Editing a nanobody against ribosomal protein L7Ae

The target is ribosomal protein L7Ae from Bacillaceae, a member of a family of RNA-binding proteins. The site is a largely helical surface where the target's hydrophobic Phe87 lies among polar and charged residues, including Asp79, Gln83, Arg94 and Arg102.

Target sequence, which may be one domain of the protein: MLTRGKVNGSTKKLTQMQLTCIWVSDNIIKVLPFILVTLEDMKMSYEKVAQAKSDIIIGTKQTLKAMKNGEVDEVITADDADQSMTFKVADMARQLNIPHTRVASMKELGNACGIDVGAATVAIKQ

Starting nanobody: QVQLQESGGGLVQAGGSLRLSCAASGNILSLYSNGWYRQAPGKEREFVAAINIGGKIDYADSVKGRFTISRDNAKNTVYLQMNSLKPEDTAVYYCASNGGAYWGQGTQVTVSS

Numbering runs sequentially along each chain and follows no antibody scheme. Every structure here, and every gain, loss or neutral effect, is a computed estimate and not a measurement. Each mutant carries two nanobody edits and is compared with the parent, the best design so far.

Mutant 1 is p.Asn34Asp + p.Asn98Asp. In the starting design, Asn34 of CDR1 has no stable target contact, and Asn98 of CDR3 hydrogen-bonds to target Arg102. Predicted affinity increases, and this mutant becomes the parent. In a shifted pose, Asp34 grazes target Phe87, while Asp98 forms a salt bridge and a backbone hydrogen bond with target Arg102. Pairing opposite charges plausibly helps, though the nanobody's Leu31 and Tyr32 also gain packing, so the credit cannot be divided.

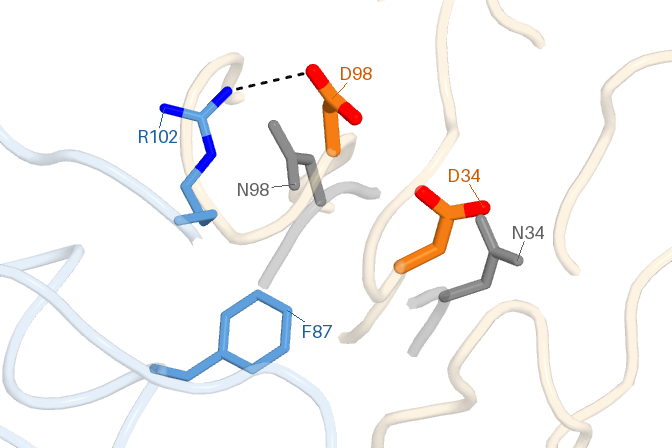
Edits p.Asn34Asp + p.Asn98Asp with target Phe87 and Arg102, showing old side chains in gray, new ones in orange and target residues in blue. These views use one predicted model apiece and draw its polar contacts as dashes; a bond that most other predictions lack is treated as absent in the text.

Mutant 2 is p.Tyr32Met + p.Lys56His. Tyr32 of CDR1 packs against target Thr38, Asp79, Arg102 and Val103 and hydrogen-bonds to the Arg102 backbone. Lys56 of CDR2 bonds through its own backbone to target Gln83. Predicted binding is weaker, so the parent stays. His56 preserves the backbone bond, but Met32 loses the hydrogen bond and the Thr38 contact. Methionine lacks tyrosine's ring and hydroxyl, which may explain part of the loss.

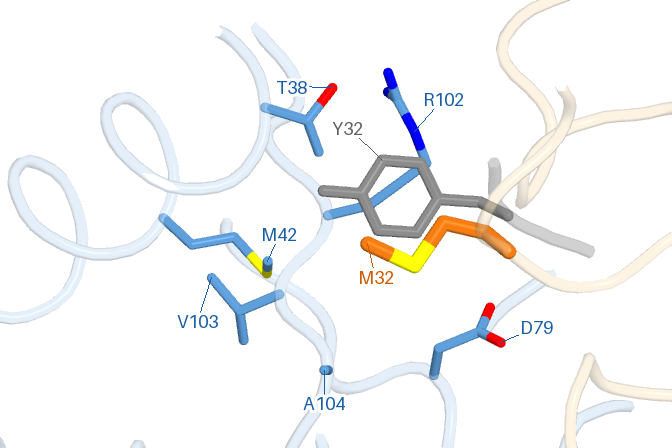
Edit p.Tyr32Met with nearby target residues, including Thr38, Asp79, Arg102 and Val103.

Mutant 3 is p.Asp34Asn + p.Gly100Pro. Asp34 lightly touches target Phe87, and Gly100 of CDR3 brushes target Phe87 and Ala90. The result is a large predicted loss, and neither edit is kept. Asn34 has no stable contact and Pro100 packs on target Ala90, while the pose shifts and CDR1 sheds packing against target Thr38 and Asp79. Proline may deny the loop a shape that glycine allows.

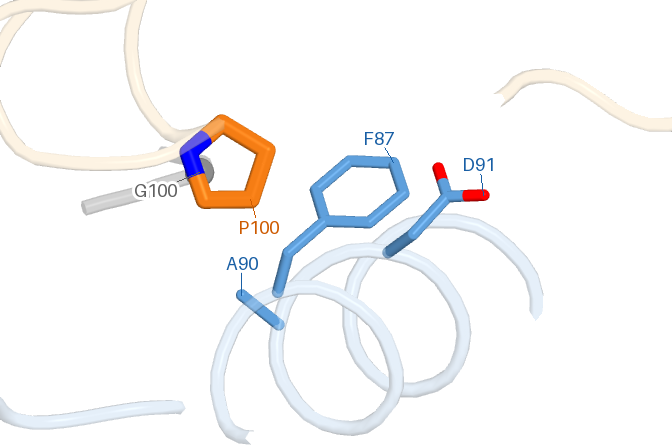
Edit p.Gly100Pro with target Phe87, Ala90 and Asp91.

Mutant 4 is p.Gly99Ala + p.Gly100Val. Both CDR3 glycines skim target Phe87 and Ala90, and Gly99 also grazes target Asp79, His100 and Arg102. Predicted affinity decreases, leaving the parent in place. Ala99 packs on target Arg102 and Val100 on target Phe87, but the nanobody moves, and its framework Arg45 loses a salt bridge to target Asp91. The added side chains seem to disturb more than they contribute.

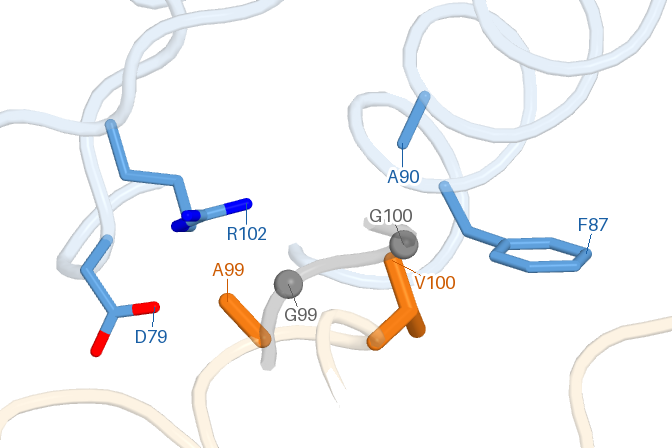
Edits p.Gly99Ala + p.Gly100Val with target Asp79, Phe87, Ala90 and Arg102.

Mutant 5 is p.Tyr32Trp + p.Gly99Pro. Tyr32 has its broad packing and its bond to the target Arg102 backbone, whereas Gly99 makes only glancing contacts. This pair brings a predicted loss and is dropped. In a new pose, Trp32 retains only packing on target Arg102. Pro99 packs on target Phe87 and Ala90 and makes a backbone bond to target Arg94, but the nanobody's Ser33 loses its bonds to target Asp79. A bulkier ring and a stiffer loop may both fit this pose poorly.

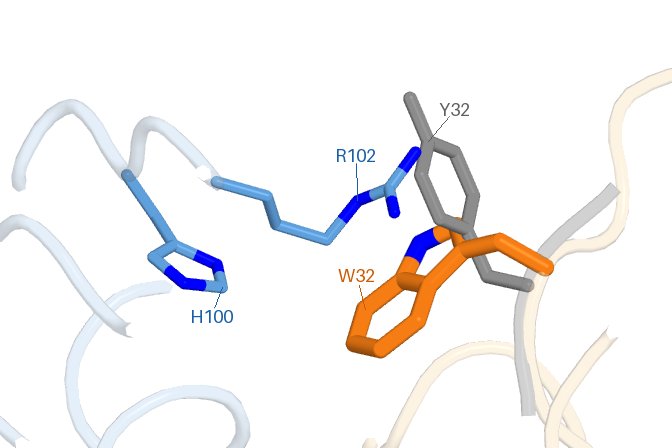
Edit p.Tyr32Trp with target His100 and Arg102, the parent overlaid on the new pose.

Mutant 6 is p.Ile28Val + p.Ala96Phe. Ile28 of CDR1 just reaches target Phe34, and Ala96 of CDR3 packs on target Phe87. Predicted binding is much weaker, and the parent is retained. Val28 has no stable contact. Phe96 still packs on target Phe87, but the pose changes and the nanobody's Leu31 and Tyr32 lose contacts. A ring in place of a methyl group may hold the two surfaces apart.

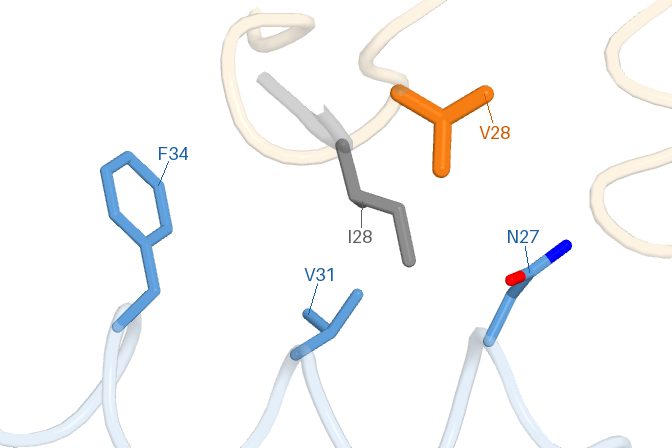
Edit p.Ile28Val with target Asn27, Val31 and Phe34.

Mutant 7 is p.Ser33Pro + p.Ala101Ser. Ser33 of CDR1 hydrogen-bonds to target Asp79 and Gln83 and packs on target Phe87, while Ala101 of CDR3 grazes target Arg102. There is a predicted gain, and both edits pass into the new parent. Pro33 has no stable contact, and Ser101 only brushes target Ala90, Arg94 and His100, so their own contacts do not explain the result. The benefit may come from the shifted pose: CDR1 gives up packing, but framework Tyr37 now bonds to the backbone of target Phe87, and the nanobody's Asn52 packs on target Gln83.

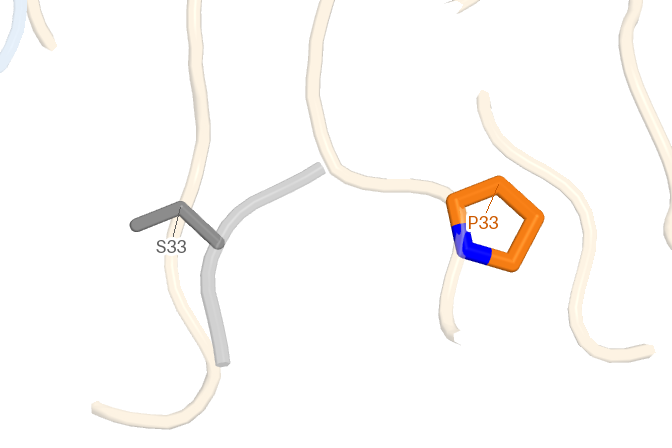
Edit p.Ser33Pro, the previous parent overlaid on the new pose, with no target residue near enough to draw.

Mutant 8 is p.Asn52Phe + p.Ile53Val, both in CDR2. Asn52 bonds to the backbone of target Asp79 and packs on target Gln83, while Ile53 has no stable contact. Predicted affinity decreases sharply, and the edits are discarded. No reliable pose emerges, so new contacts cannot be read. One possible cause is that phenylalanine's side chain cannot supply asparagine's hydrogen bond.

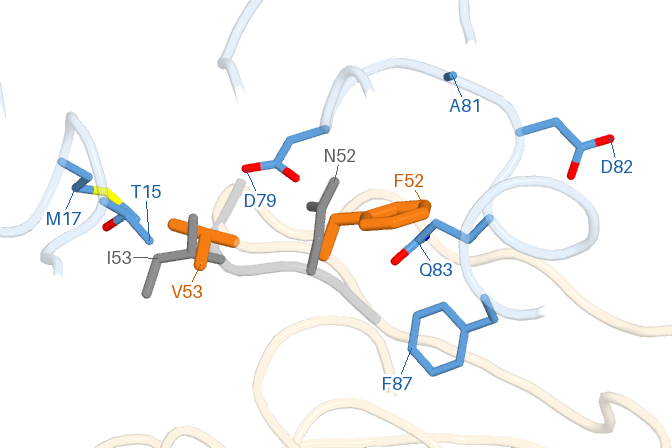
Edits p.Asn52Phe + p.Ile53Val overlaid on the parent's pose, near target Asp79, Gln83 and Phe87.

Mutant 9 is p.Leu31Tyr + p.Gly100Asp. Leu31 of CDR1 makes no lasting contact in this parent, and Gly100 skims target Phe87, Ala90 and Asp91. A large predicted loss leaves the parent unchanged. Tyr31 finds no partner, and Asp100 only grazes target Arg94 and Arg102. The shifted pose restores the salt bridge from Asp98 to target Arg102, which the parent lacks, but breaks the Tyr37 bond and puts framework Arg45 near the like charge of target Arg94. Proline, valine and aspartate at position 100 have all accompanied losses, suggesting a need for glycine's small size or flexibility.

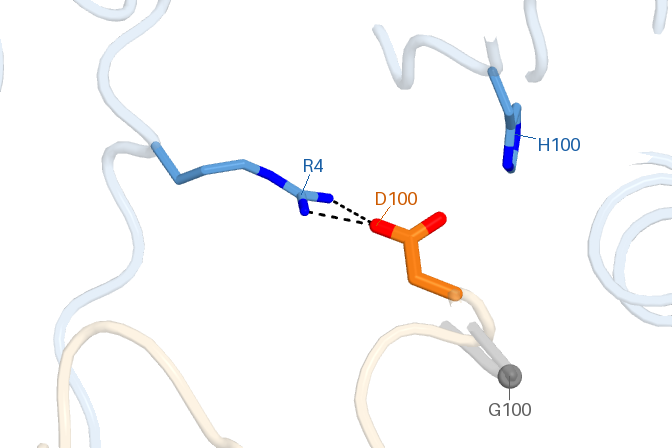
Edit p.Gly100Asp with target Arg4 and His100, the parent overlaid on the new pose.

Mutant 10 is p.Ser30Tyr + p.Asp34Asn. Ser30 of CDR1 has no stable contact, and Asp34 lightly touches target Phe87 and Arg102. Predicted affinity is essentially unchanged, so the parent stays. In a shifted pose, Tyr30 packs on target Val7, Lys12 and Phe34, while Asn34 brushes target Gln83 and Phe87. Either both edits matter little, or the new packing offsets the removal of the charge.

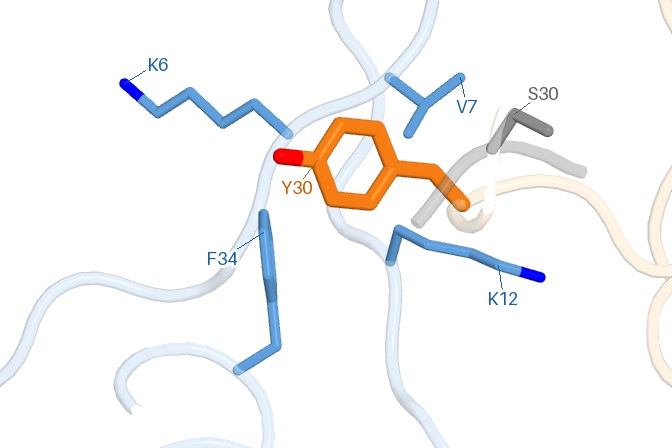
Edit p.Ser30Tyr with target Lys6, Val7, Lys12 and Phe34, the parent overlaid on the new pose.

Mutant 11 is p.Gly35Ala + p.Ile53Asn. Gly35 of CDR1 grazes target Phe87, and Ile53 has no lasting partner. Predicted binding is far weaker, and the pair is set aside. Neither new residue makes a stable contact. As the pose shifts, the nanobody's Ala96 leaves target Phe87, and its Arg45 approaches target Arg94. Even one added methyl group may crowd the space around Phe87, though the edit at 53 could also be responsible.

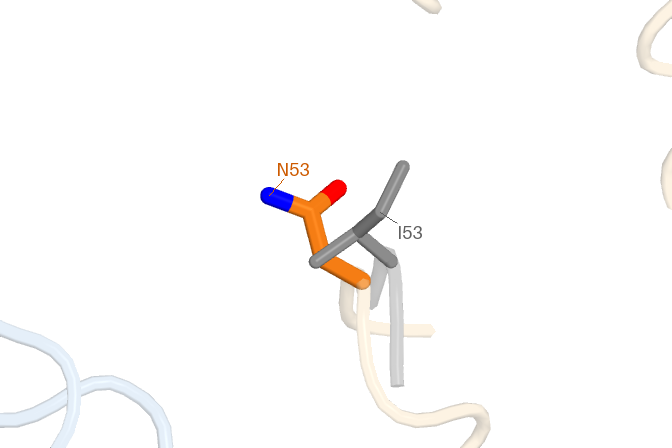
Edit p.Ile53Asn, the parent overlaid on the new pose, with no target residue within drawing range.

Mutant 12 is p.Lys56Glu + p.Gly99Ser. Lys56 packs on target Asp80 and bonds through its backbone to target Gln83. Gly99 skims target Thr86, Phe87, Ala90 and Arg102. The predicted loss is large, and the parent remains. The complex has no dependable pose, but glutamate would plausibly be repelled by the target's acidic loop of Asp79, Asp80 and Asp82. Serine, like alanine and proline before it, may also be a poor substitute for glycine at 99.

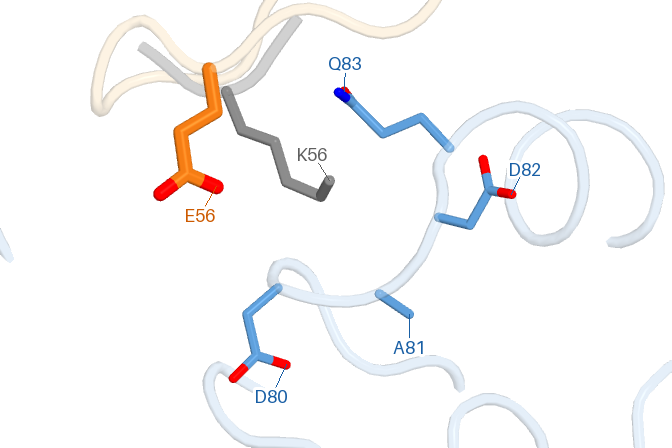
Edit p.Lys56Glu overlaid on the parent's pose, with target Asp80, Ala81, Asp82 and Gln83.

Mutant 13 is p.Ile57Thr + p.Asp98Gly. Ile57 of CDR2 just touches target Gln83, and the backbone of Asp98 bonds to target Arg102. Predicted affinity decreases greatly, so neither edit goes forward. Thr57 has no stable contact, and Gly98 only brushes target His100 and Arg102. In the altered pose, the nanobody's Asp34 pairs with target Arg102, but its Asn52 and Asp58 lose interactions with target Gln83, and its Arg45 nears target Arg94. Asp98 may help hold CDR3 in position.

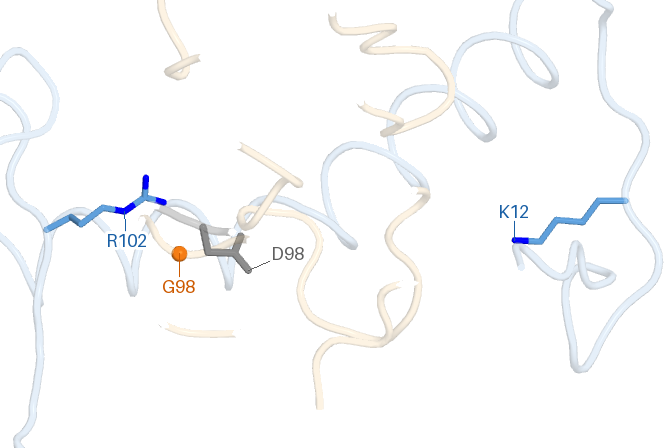
Edit p.Asp98Gly with target Lys12 and Arg102.

Mutant 14 is p.Ser30Glu + p.Ala50Asn. Ser30 lacks a stable contact, whereas Ala50 of CDR2 packs on target Gln83 and Phe87. Predicted binding is much weaker, and the parent is kept. No trustworthy pose is found. A larger, polar side chain at 50 may fit badly against the Phe87 ring, although the new charge at 30 cannot be ruled out.

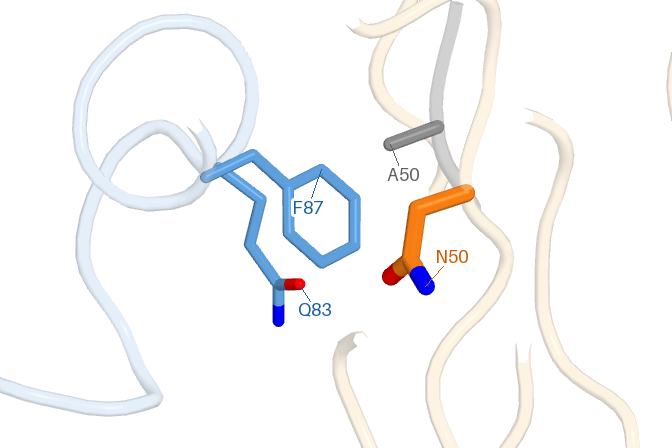
Edit p.Ala50Asn with target Gln83 and Phe87.

Mutant 15 is p.Asp34Gln + p.Tyr102Gln. Asp34 grazes target Phe87 and Arg102. Tyr102 of CDR3 hydrogen-bonds to target Arg4 and packs on target Arg4 and Arg94. The pair gives a large predicted loss and is not retained. Gln34 still brushes target Phe87, but Gln102 has no stable contact, and the pose shifts. Aromatic rings pack well against arginine, so removing the tyrosine is a likely contributor.

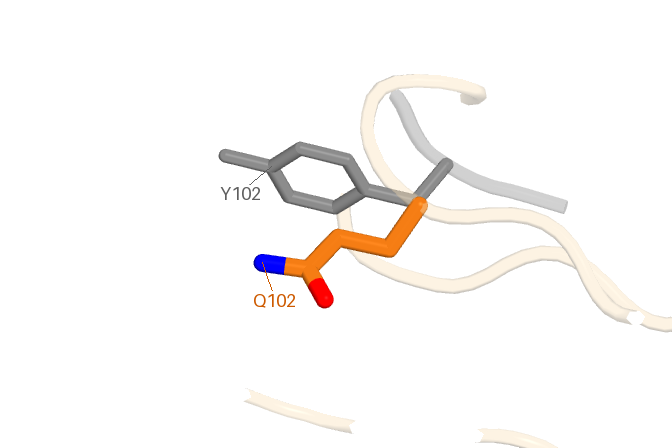
Edit p.Tyr102Gln, the parent overlaid on the new pose, with no target residue close enough to show.

Mutant 16 is p.Ile53Thr + p.Ser101Trp. Ile53 has no stable contact, and Ser101 lightly touches target Ala90, Arg94 and His100. Predicted affinity decreases markedly, and the parent stands. Thr53 grazes target Lys13, Trp101 packs on target Ala93 and Arg94, and Asp98 regains its salt bridge. However, the nanobody's Asn52 loses packing on target Gln83, its Ala96 leaves target Phe87, and its Arg45 nears target Arg94. Tryptophan's bulk may push the nanobody out of place. Every replacement of Ile53 has also accompanied a large loss, which its contacts do not explain.

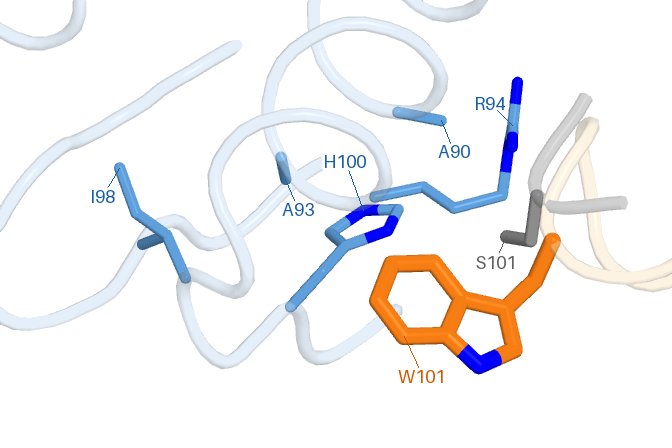
Edit p.Ser101Trp with target Ala90, Ala93, Arg94, Ile98 and His100.

The best design overall is mutant 7, which carries p.Ser33Pro + p.Asn34Asp + p.Asn98Asp + p.Ala101Ser. Its predicted binding is far stronger than the starting design's, and its interface is modelled with moderate confidence.

Final nanobody: QVQLQESGGGLVQAGGSLRLSCAASGNILSLYPDGWYRQAPGKEREFVAAINIGGKIDYADSVKGRFTISRDNAKNTVYLQMNSLKPEDTAVYYCASDGGSYWGQGTQVTVSS

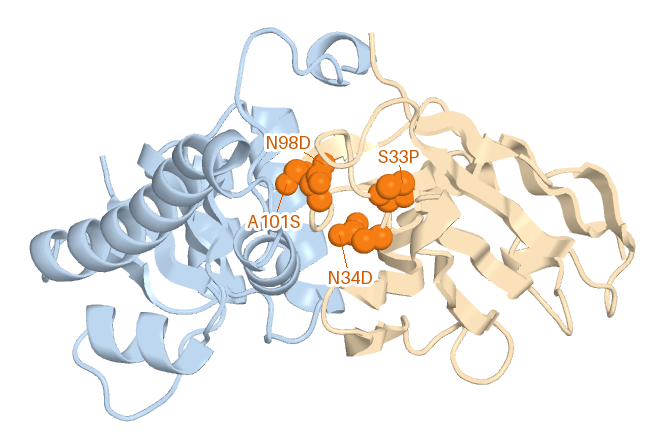
The final complex, with the target in pale blue, the nanobody in pale orange and side chains that differ from the start as orange spheres.

The predictions favor a binder that surrounds target Phe87 with aromatic residues at 37 and 47 and small alanines at 50 and 96. Target Gln83 and the neighboring acidic loop suit the nanobody's Asn52, Lys56 and Asp58, which supply hydrogen bonds and packing. Along the target's charged edge, the favored arrangement has Asp98 at target Arg102, Arg45 paired with target Asp91, Tyr102 against target Arg4 and Arg94, and Trp103 against target Asp91, Arg94 and Gln95.

The predictions also favor keeping Ile53 and the glycines at 35, 99 and 100. They disfavor extra bulk at 50, 96 or 101, an acid at 56, and poses that bring the nanobody's Arg45 close to target Arg94. Because all edits come in pairs, these preferences remain inferences. Across the mutants, an added contact tends to count for less than preserving the fit around target Gln83 and Phe87.